# Fitting a Minibinder to a PaaI Family Thioesterase

How can a small helical protein grip a surface that is part grease and part charge? The site on this PaaI family thioesterase from Campylobacterales mixes methionine, phenylalanine and leucine with arginine and lysine, mostly on strands and loops. Our 93-residue binder has to negotiate both chemistries. All structures and outcomes here are computed, not measured.

Target: MGLKEKTHINIIELFTKLLGEKIRDFTLPPPSFEMMQCEIIDFNEAEKSLITKLPVLEQWQNPYGTMQGGMINAAIDNAVGPLSMLVAAPNMTRTIETKLIKAITMDIGFIYVKAKLAEEKKRRLTFEVEVVDENGVVYASSRVVNFIL

Starting binder: GEVLRLLREAERARRRGDRRRLRRLLRRLRRALARLRRRAERAGDEEAADILEALEFGADYKANMPRPFGIPEEDIEAMARVIERAERMRASS

Computed backbone of the complex, before any changes:
């Protein structure tokens, strides 16, 4: 699947289509999602997966010129958040466990965050996440647990 | 039991918009849930411990949310047997 070939999905339209009047309970687009210039570029309801795209920005760099690990986690959660709202009852992040594999630098241009719901228990959701470039090279992987409130 | 009553009282306070009462109930609820979670953990009841941990987190988190979510009555009823089972478990000796 070519990540470059995917186009922007309007988050408000997607959420309205799938959640209807429940969208009134949320601030959309989420401010953190906008701040990181995230775009949803794919949502698969059957697979319970979602892909965001975002630029690698200078203001997120550590002193070594690579994307700060905390900002990588923010990007990860900005994919899990929308996905979780579309596929489950109201829930919140409990843990984010991330392996940083390759340095993310500005010359990559854009990163893509691929999230999927891997397991659902009565009050607990587990998401698997990969952060990749346009060619599918993996820069980080993460396991995210959310609790249904 | 106490937890089921508090869950229902909290939902009523939430629906009425009574934020001060809701916060007080959620703090009481969190403490009660923490006690039951610890009982479930000691008893090795993983199902009960998982559910109680999520409810405990939810109670704490919601106490400070500007627009806290409710728990539908059908979900409360679906958890009632597990919650009541935990209430019957031995308290610490």
């Amino acid at each position: 699947m070519g990540l470059k070939e995917k186009t922007h999905i309007n988050i408000i339209e997607l959420f309205t289509k799938l959640l209807g009047e429940k969208i009134r309970d949320f601030t959309l687009p989420p401010p953190s999602f906008e701040m990181m210039q995230c775009e949803i570029i794919d949502f698969n309801e059957a697979e319970k997966s979602l892909i965001t795209k975002l630029p690698v920005l200078e203001q997120w760099q550590n002193p070594y010129g690579t994307m700060q690990g905390g900002m990588i986690n923010a990007a990860i959660d900005n994919a899990v958040g929308p996905l979780s709202m579309l596929v489950a009852a109201p829930n919140m992040t409990r843990t984010i466990e991330t392996k940083l594999i390759k340095a993310i630098t500005m010359d990559i241009g854009f990163i893509y965050v691929k999230a999927k719901l891997a397991e659902e228990k009565k009050r607990r959701l587990t998401f698997e996440v990969e952060v990749v470039d346009e060619n599918g090279v993996v820069y980080a992987s993460s396991r995210v647990v959310n609790f249904i409130l | 039991g106490e937890v089921l009553r508090l869950l229902r009282e909290a939902e009523r306070a939430r629906r009425r918009g009574d934020r001060r009462r809701l916060r007080r109930l959620l703090r009481r609820l969190r403490r009660a849930l923490a006690r039951l979670r610890r009982r479930a953990e000691r008893a090795g009841d993983e199902e009960a411990a998982d559910i109680l941990e999520a409810l405990e987190f939810g109670a704490d988190y919601k106490a400070n949310m500007p627009r806290p979510f409710g728990i539908p009555e059908e979900d409360i009823e679906a958890m009632a047997r597990v919650i009541e089972r935990a209430e019957r478990m031995r308290a610490s000796s």

Each step changes the reference, the best design so far. Changes always refer to binder residues.

## Helix 3 and the following loop

Problem: What happens with Phe57Ala in helix 3 and Pro72Leu in the loop?

Solution: The pair is strongly disfavored by the calculation. Phe57 lies against the target's Met92, Arg94, Phe147 and Leu149, whereas Pro72 has no consistent partner. The variant cannot be placed reliably. Losing the ring is a plausible cause, but the changes are not separated.

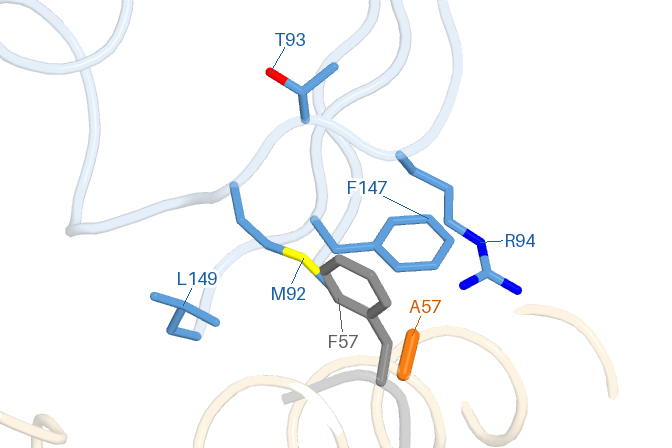
Phe57Ala near target Met92, Arg94, Phe147 and Leu149, with the old side chain gray, the new one orange and target residues blue. Only one of the repeated predictions is pictured each time, with dashes for its possible hydrogen bonds; the discussion ignores those that don't recur across predictions.

Problem: How does the loop respond to Phe69Lys with Gly70Val?

Solution: Predicted binding is greatly reduced. In the reference, Phe69 meets the target's Phe26, Pro90 and Leu149, and Gly70 grazes Leu149; the variant's placement is uncertain. A charge among nonpolar groups, or a stiffer backbone, could be responsible.

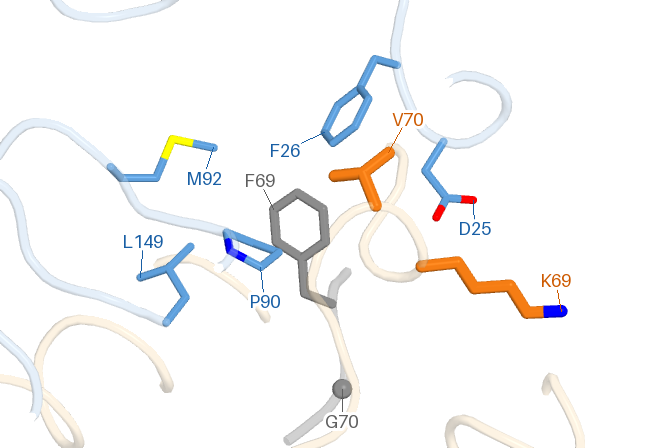
Phe69Lys and Gly70Val, laid onto the earlier design's pose, near target Phe26, Pro90 and Leu149.

Problem: What does Glu53Ser do in helix 3?

Solution: It scores far below the reference. Glu53 forms salt bridges with the target's Arg94 and Arg124 and rests against Phe147. Serine, short and neutral, only brushes Phe147, suggesting that charge and reach matter here.

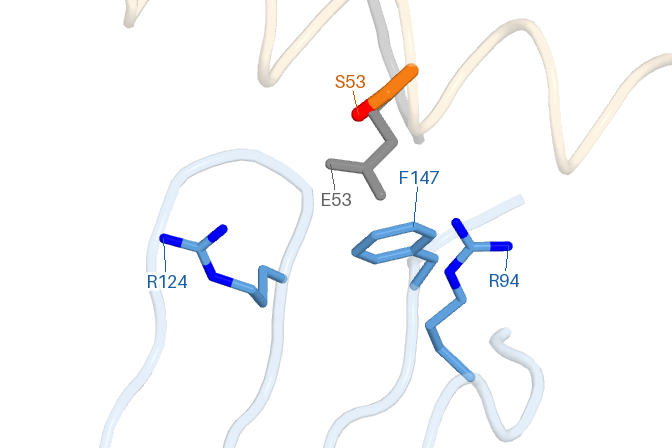
Glu53Ser near target Arg94, Arg124 and Phe147.

Problem: How do Ala54Glu and Tyr61Phe fare together in the same helix?

Solution: They underperform badly in silico. Ala54 sits against the target's Arg123 and Phe147, and Tyr61 against Met92, but the variant finds no dependable position. Glutamate may crowd a tight spot, although tyrosine's lost hydroxyl could also matter.

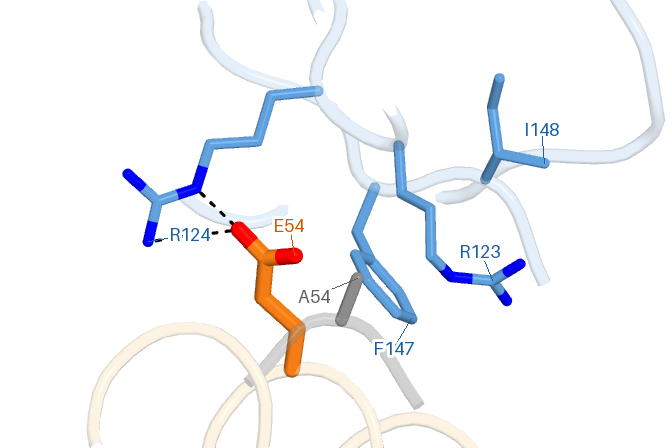
Ala54Glu near target Arg123, Arg124 and Phe147.

Problem: What follows from Asp50Pro and Phe57Trp, both in helix 3?

Solution: The pair scores above the reference and replaces it. Position 50 trades a salt bridge with the target's Arg124 for a backbone hydrogen bond to that residue and contact with Lys122. Trp57 keeps phenylalanine's four partners, perhaps covering them more fully. The binder also gains a backbone hydrogen bond between Glu46 and Lys122, while its Leu55 reaches Arg123 and its Ile71 reaches Leu149. This step cannot divide the credit.

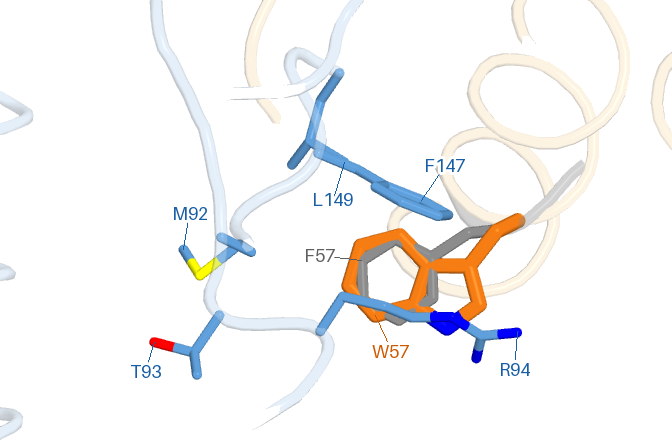
Phe57Trp near target Met92, Arg94, Phe147 and Leu149.

## Helices 3 and 4

Problem: What is the effect of Asp75Phe in helix 4?

Solution: Predicted binding is sharply reduced. Asp75, initially salt-bridged to the target's Arg123, only skims it in the current reference. Phenylalanine lies against that arginine, and the binder's Phe69 gains target Asp25, but Ile71 loses Leu149. The new contacts may not compensate for removing a negative charge near arginine.

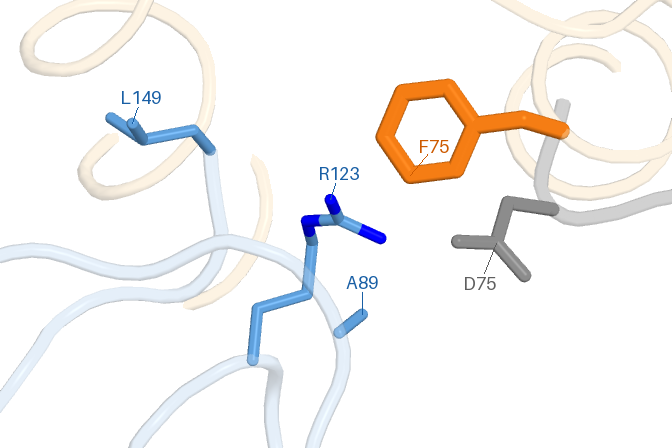
Asp75Phe near target Ala89, Arg123 and Leu149.

Problem: Back in helix 3, how does Glu53Leu compare?

Solution: It is disfavored by the calculation. Leucine still meets the target's Phe147 but cannot form either salt bridge. The binder also loses the hydrogen bonds from Pro50 to Arg124 and Arg67 to Thr27, plus Ile51's contact with Arg123. Nonpolar bulk apparently cannot replace the carboxylate.

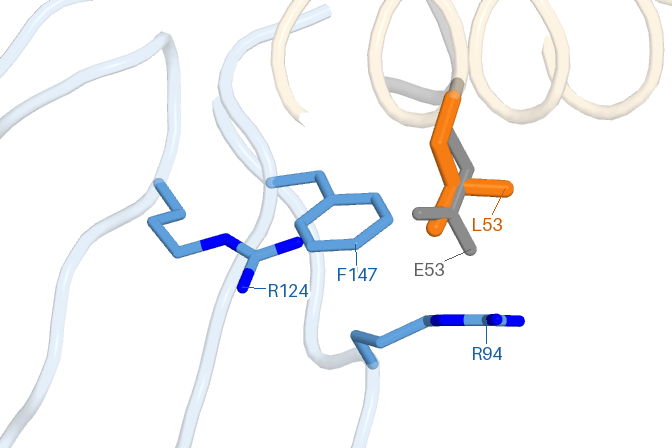
Glu53Leu near target Arg94, Arg124 and Phe147.

Problem: What about Leu55Phe with Tyr61Arg, also in helix 3?

Solution: The variant scores far below the reference. Both positions keep their target partners, Arg123 and Met92 respectively. The binder's Met65 gains Met92 and Phe69 gains Asp25, while Ile51 loses Arg123. Arginine may be unwelcome on this positively charged surface, but neither change is isolated.

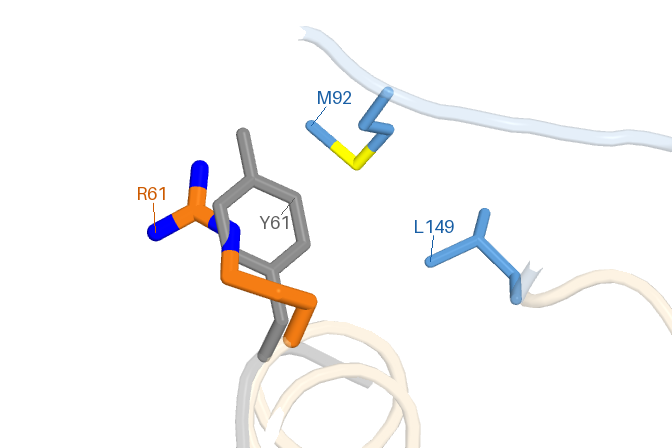
Tyr61Arg near target Met92 and Leu149.

Problem: Further along that helix, what does Lys62Met do?

Solution: It underperforms in silico. Methionine touches the target's Leu149 as lysine does, yet the binder's Ile71 loses Leu149 and Met79 loses Arg123. Leu149 ends the target chain, so lysine's charge might complement the terminal carboxylate, though this is conjecture.

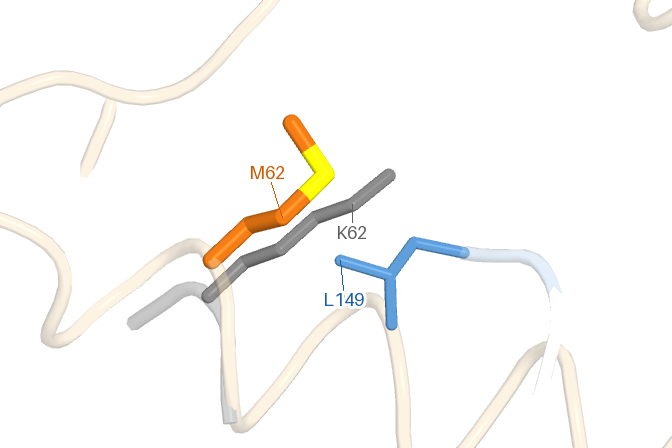
Lys62Met near target Leu149.

Problem: How does helix 4 respond to Asp75Asn?

Solution: Predicted binding is reduced. Asparagine loses aspartate's faint contact with the target's Arg123, and the binder's Ile71 again leaves Leu149. Since the shapes are similar, this suggests, as Asp75Phe does, that negative charge helps even without close contact.

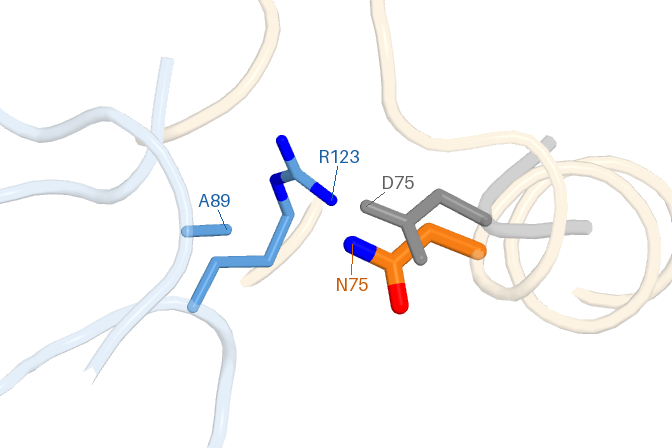
Asp75Asn near target Ala89 and Arg123.

## Helix 3 and its flanking loops

Problem: What comes of Glu46Lys, in the preceding loop, with Glu53Pro?

Solution: The calculation strongly disfavors them. Position 46 loses its backbone hydrogen bond to the target's Lys122, and Pro53 forfeits both salt bridges, scarcely reaching Phe147. The binder's Pro50 loses Lys122 and Arg124, and Ile51 loses Arg123, though Tyr61 gains Leu149. Proline may distort the helix and lysine may be repelled; their effects cannot be separated.

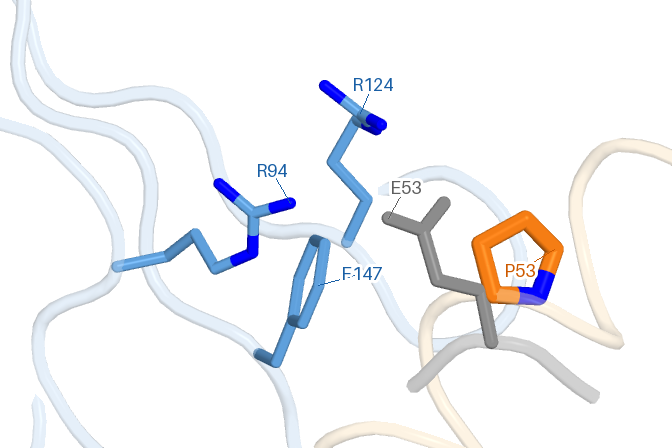
Glu53Pro near target Arg94, Arg124 and Phe147.

Problem: In the loop after helix 3, what do Arg67Ile and Phe69Val do?

Solution: Predicted binding is essentially unchanged, so the reference stays. Position 67 swaps a hydrogen bond to the target's Thr27 for contacts with Asp25 and Phe26. Phe69 now touches Pro90, Met92 and Leu149; valine retains all but Met92. The binder's Met65 gains Leu149. Gains and losses may cancel.

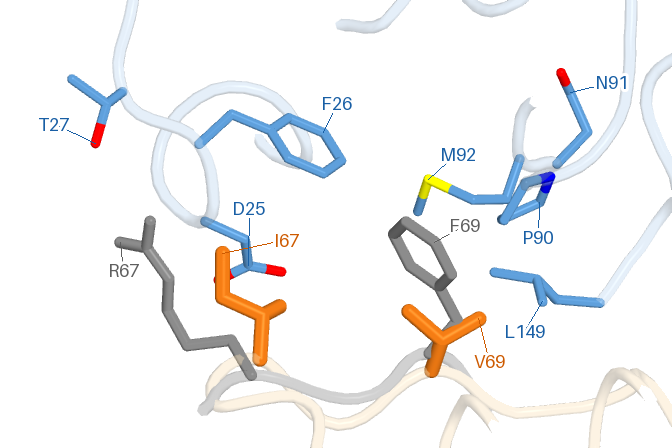
Arg67Ile and Phe69Val near target Asp25, Phe26, Thr27, Pro90 and Leu149.

Problem: What happens with Glu46Asp?

Solution: It scores about level with the reference and is not kept. The hydrogen bond to the target's Lys122 persists, as is reasonable for a backbone interaction when the side chain merely shortens.

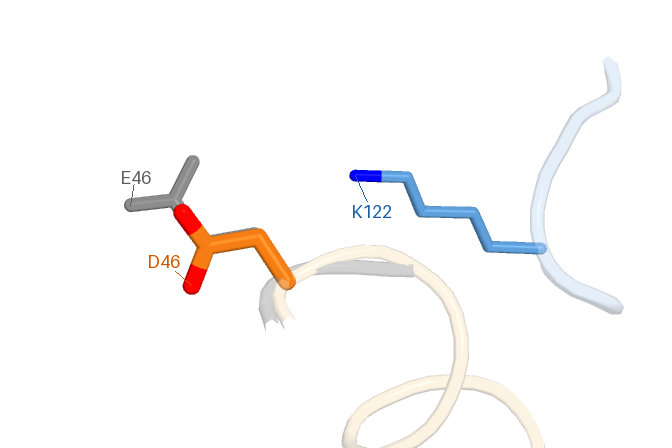
Glu46Asp near target Lys122.

Problem: How does Lys62Trp fare in helix 3?

Solution: It underperforms by a wide margin in silico. Tryptophan still meets the target's Leu149, and the binder's Met65 gains Met92, but Ile71 loses Leu149. As with methionine, the charge is gone, and the bulky ring may add crowding.

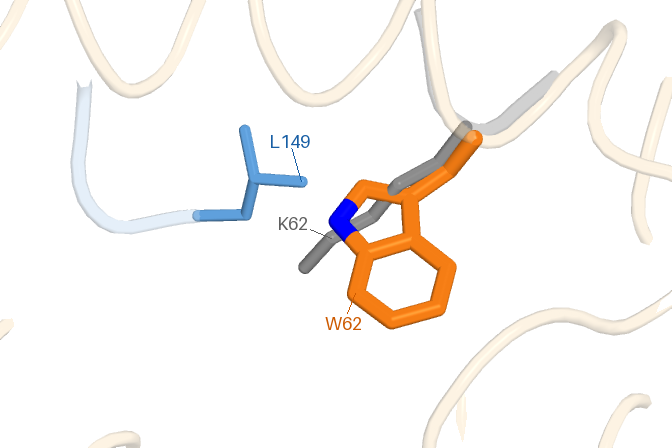
Lys62Trp near target Leu149.

Problem: What is the effect of Glu46Gln?

Solution: It outperforms the reference in silico and takes its place. The backbone hydrogen bond to the target's Lys122 remains, while the binder's Tyr61 gains Leu149 and Arg67 loses its hydrogen bond to Thr27. These contacts do not clearly explain the improvement.

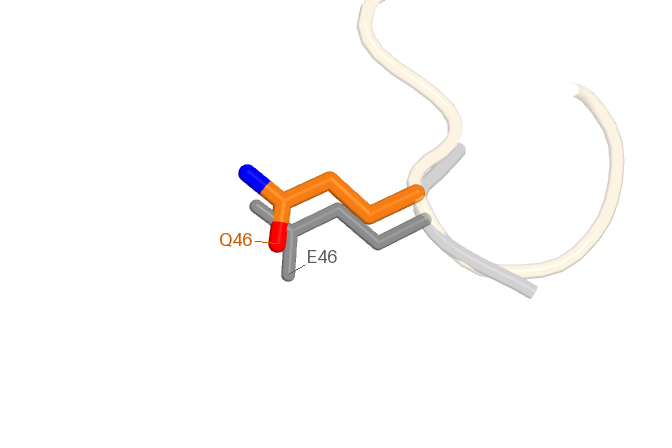
Glu46Gln, with no target residue close enough to be drawn.

Problem: What does Trp57Phe do in helix 3?

Solution: Predicted binding is greatly reduced, although both rings touch the target's Met92, Arg94, Phe147 and Leu149. This single change shows that tryptophan matters to the prediction in this background, probably because its larger surface fills the patch better.

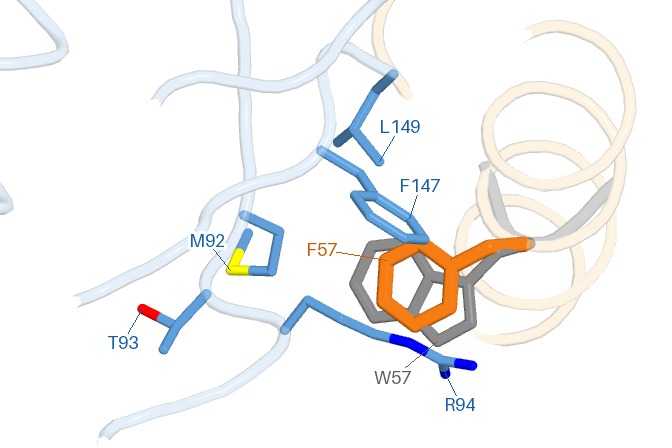
Trp57Phe near target Met92, Arg94, Phe147 and Leu149.

## The whole interface

The best design carries Glu46Gln, Asp50Pro and Phe57Trp. It scores far above the starting binder, and its interface is predicted with confidence.

Final binder: GEVLRLLREAERARRRGDRRRLRRLLRRLRRALARLRRRAERAGDQEAAPILEALEWGADYKANMPRPFGIPEEDIEAMARVIERAERMRASS

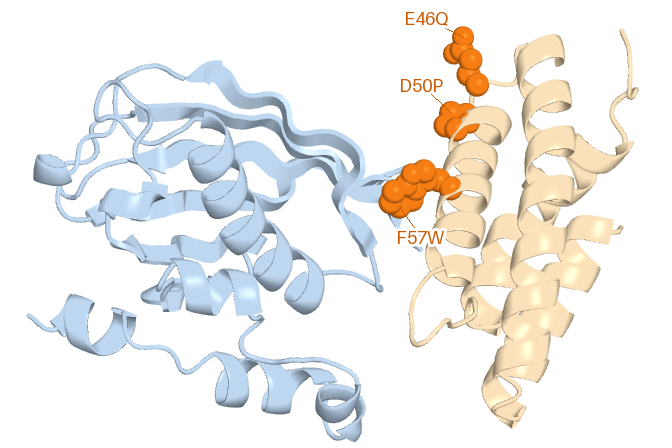
The final complex, with the target pale blue, the binder pale orange and side chains that differ from the start as orange spheres.

The predictions favor an interface carried by helix 3, with tryptophan at binder position 57 covering the target's Met92, Arg94, Phe147 and Leu149, and glutamate at 53 bridging Arg94 and Arg124. They also prefer the binder's Lys62 and Asp75 to the uncharged replacements tried, and glutamine to either acid at 46.

Around this core, the binder's Pro50, Ile51, Leu55 and Met79 meet the target's Lys122–Arg124 stretch, while Ala54, Tyr61 and Phe69 cover nonpolar surface. None is tested alone, but position 69 tolerates valine alongside Ile67.

The calculations argue against shrinking the ring at 57, removing the acid at 53, or placing bulky aromatics at 62 or 75. Paired changes also advise caution with new charges at 54, 61 and 69.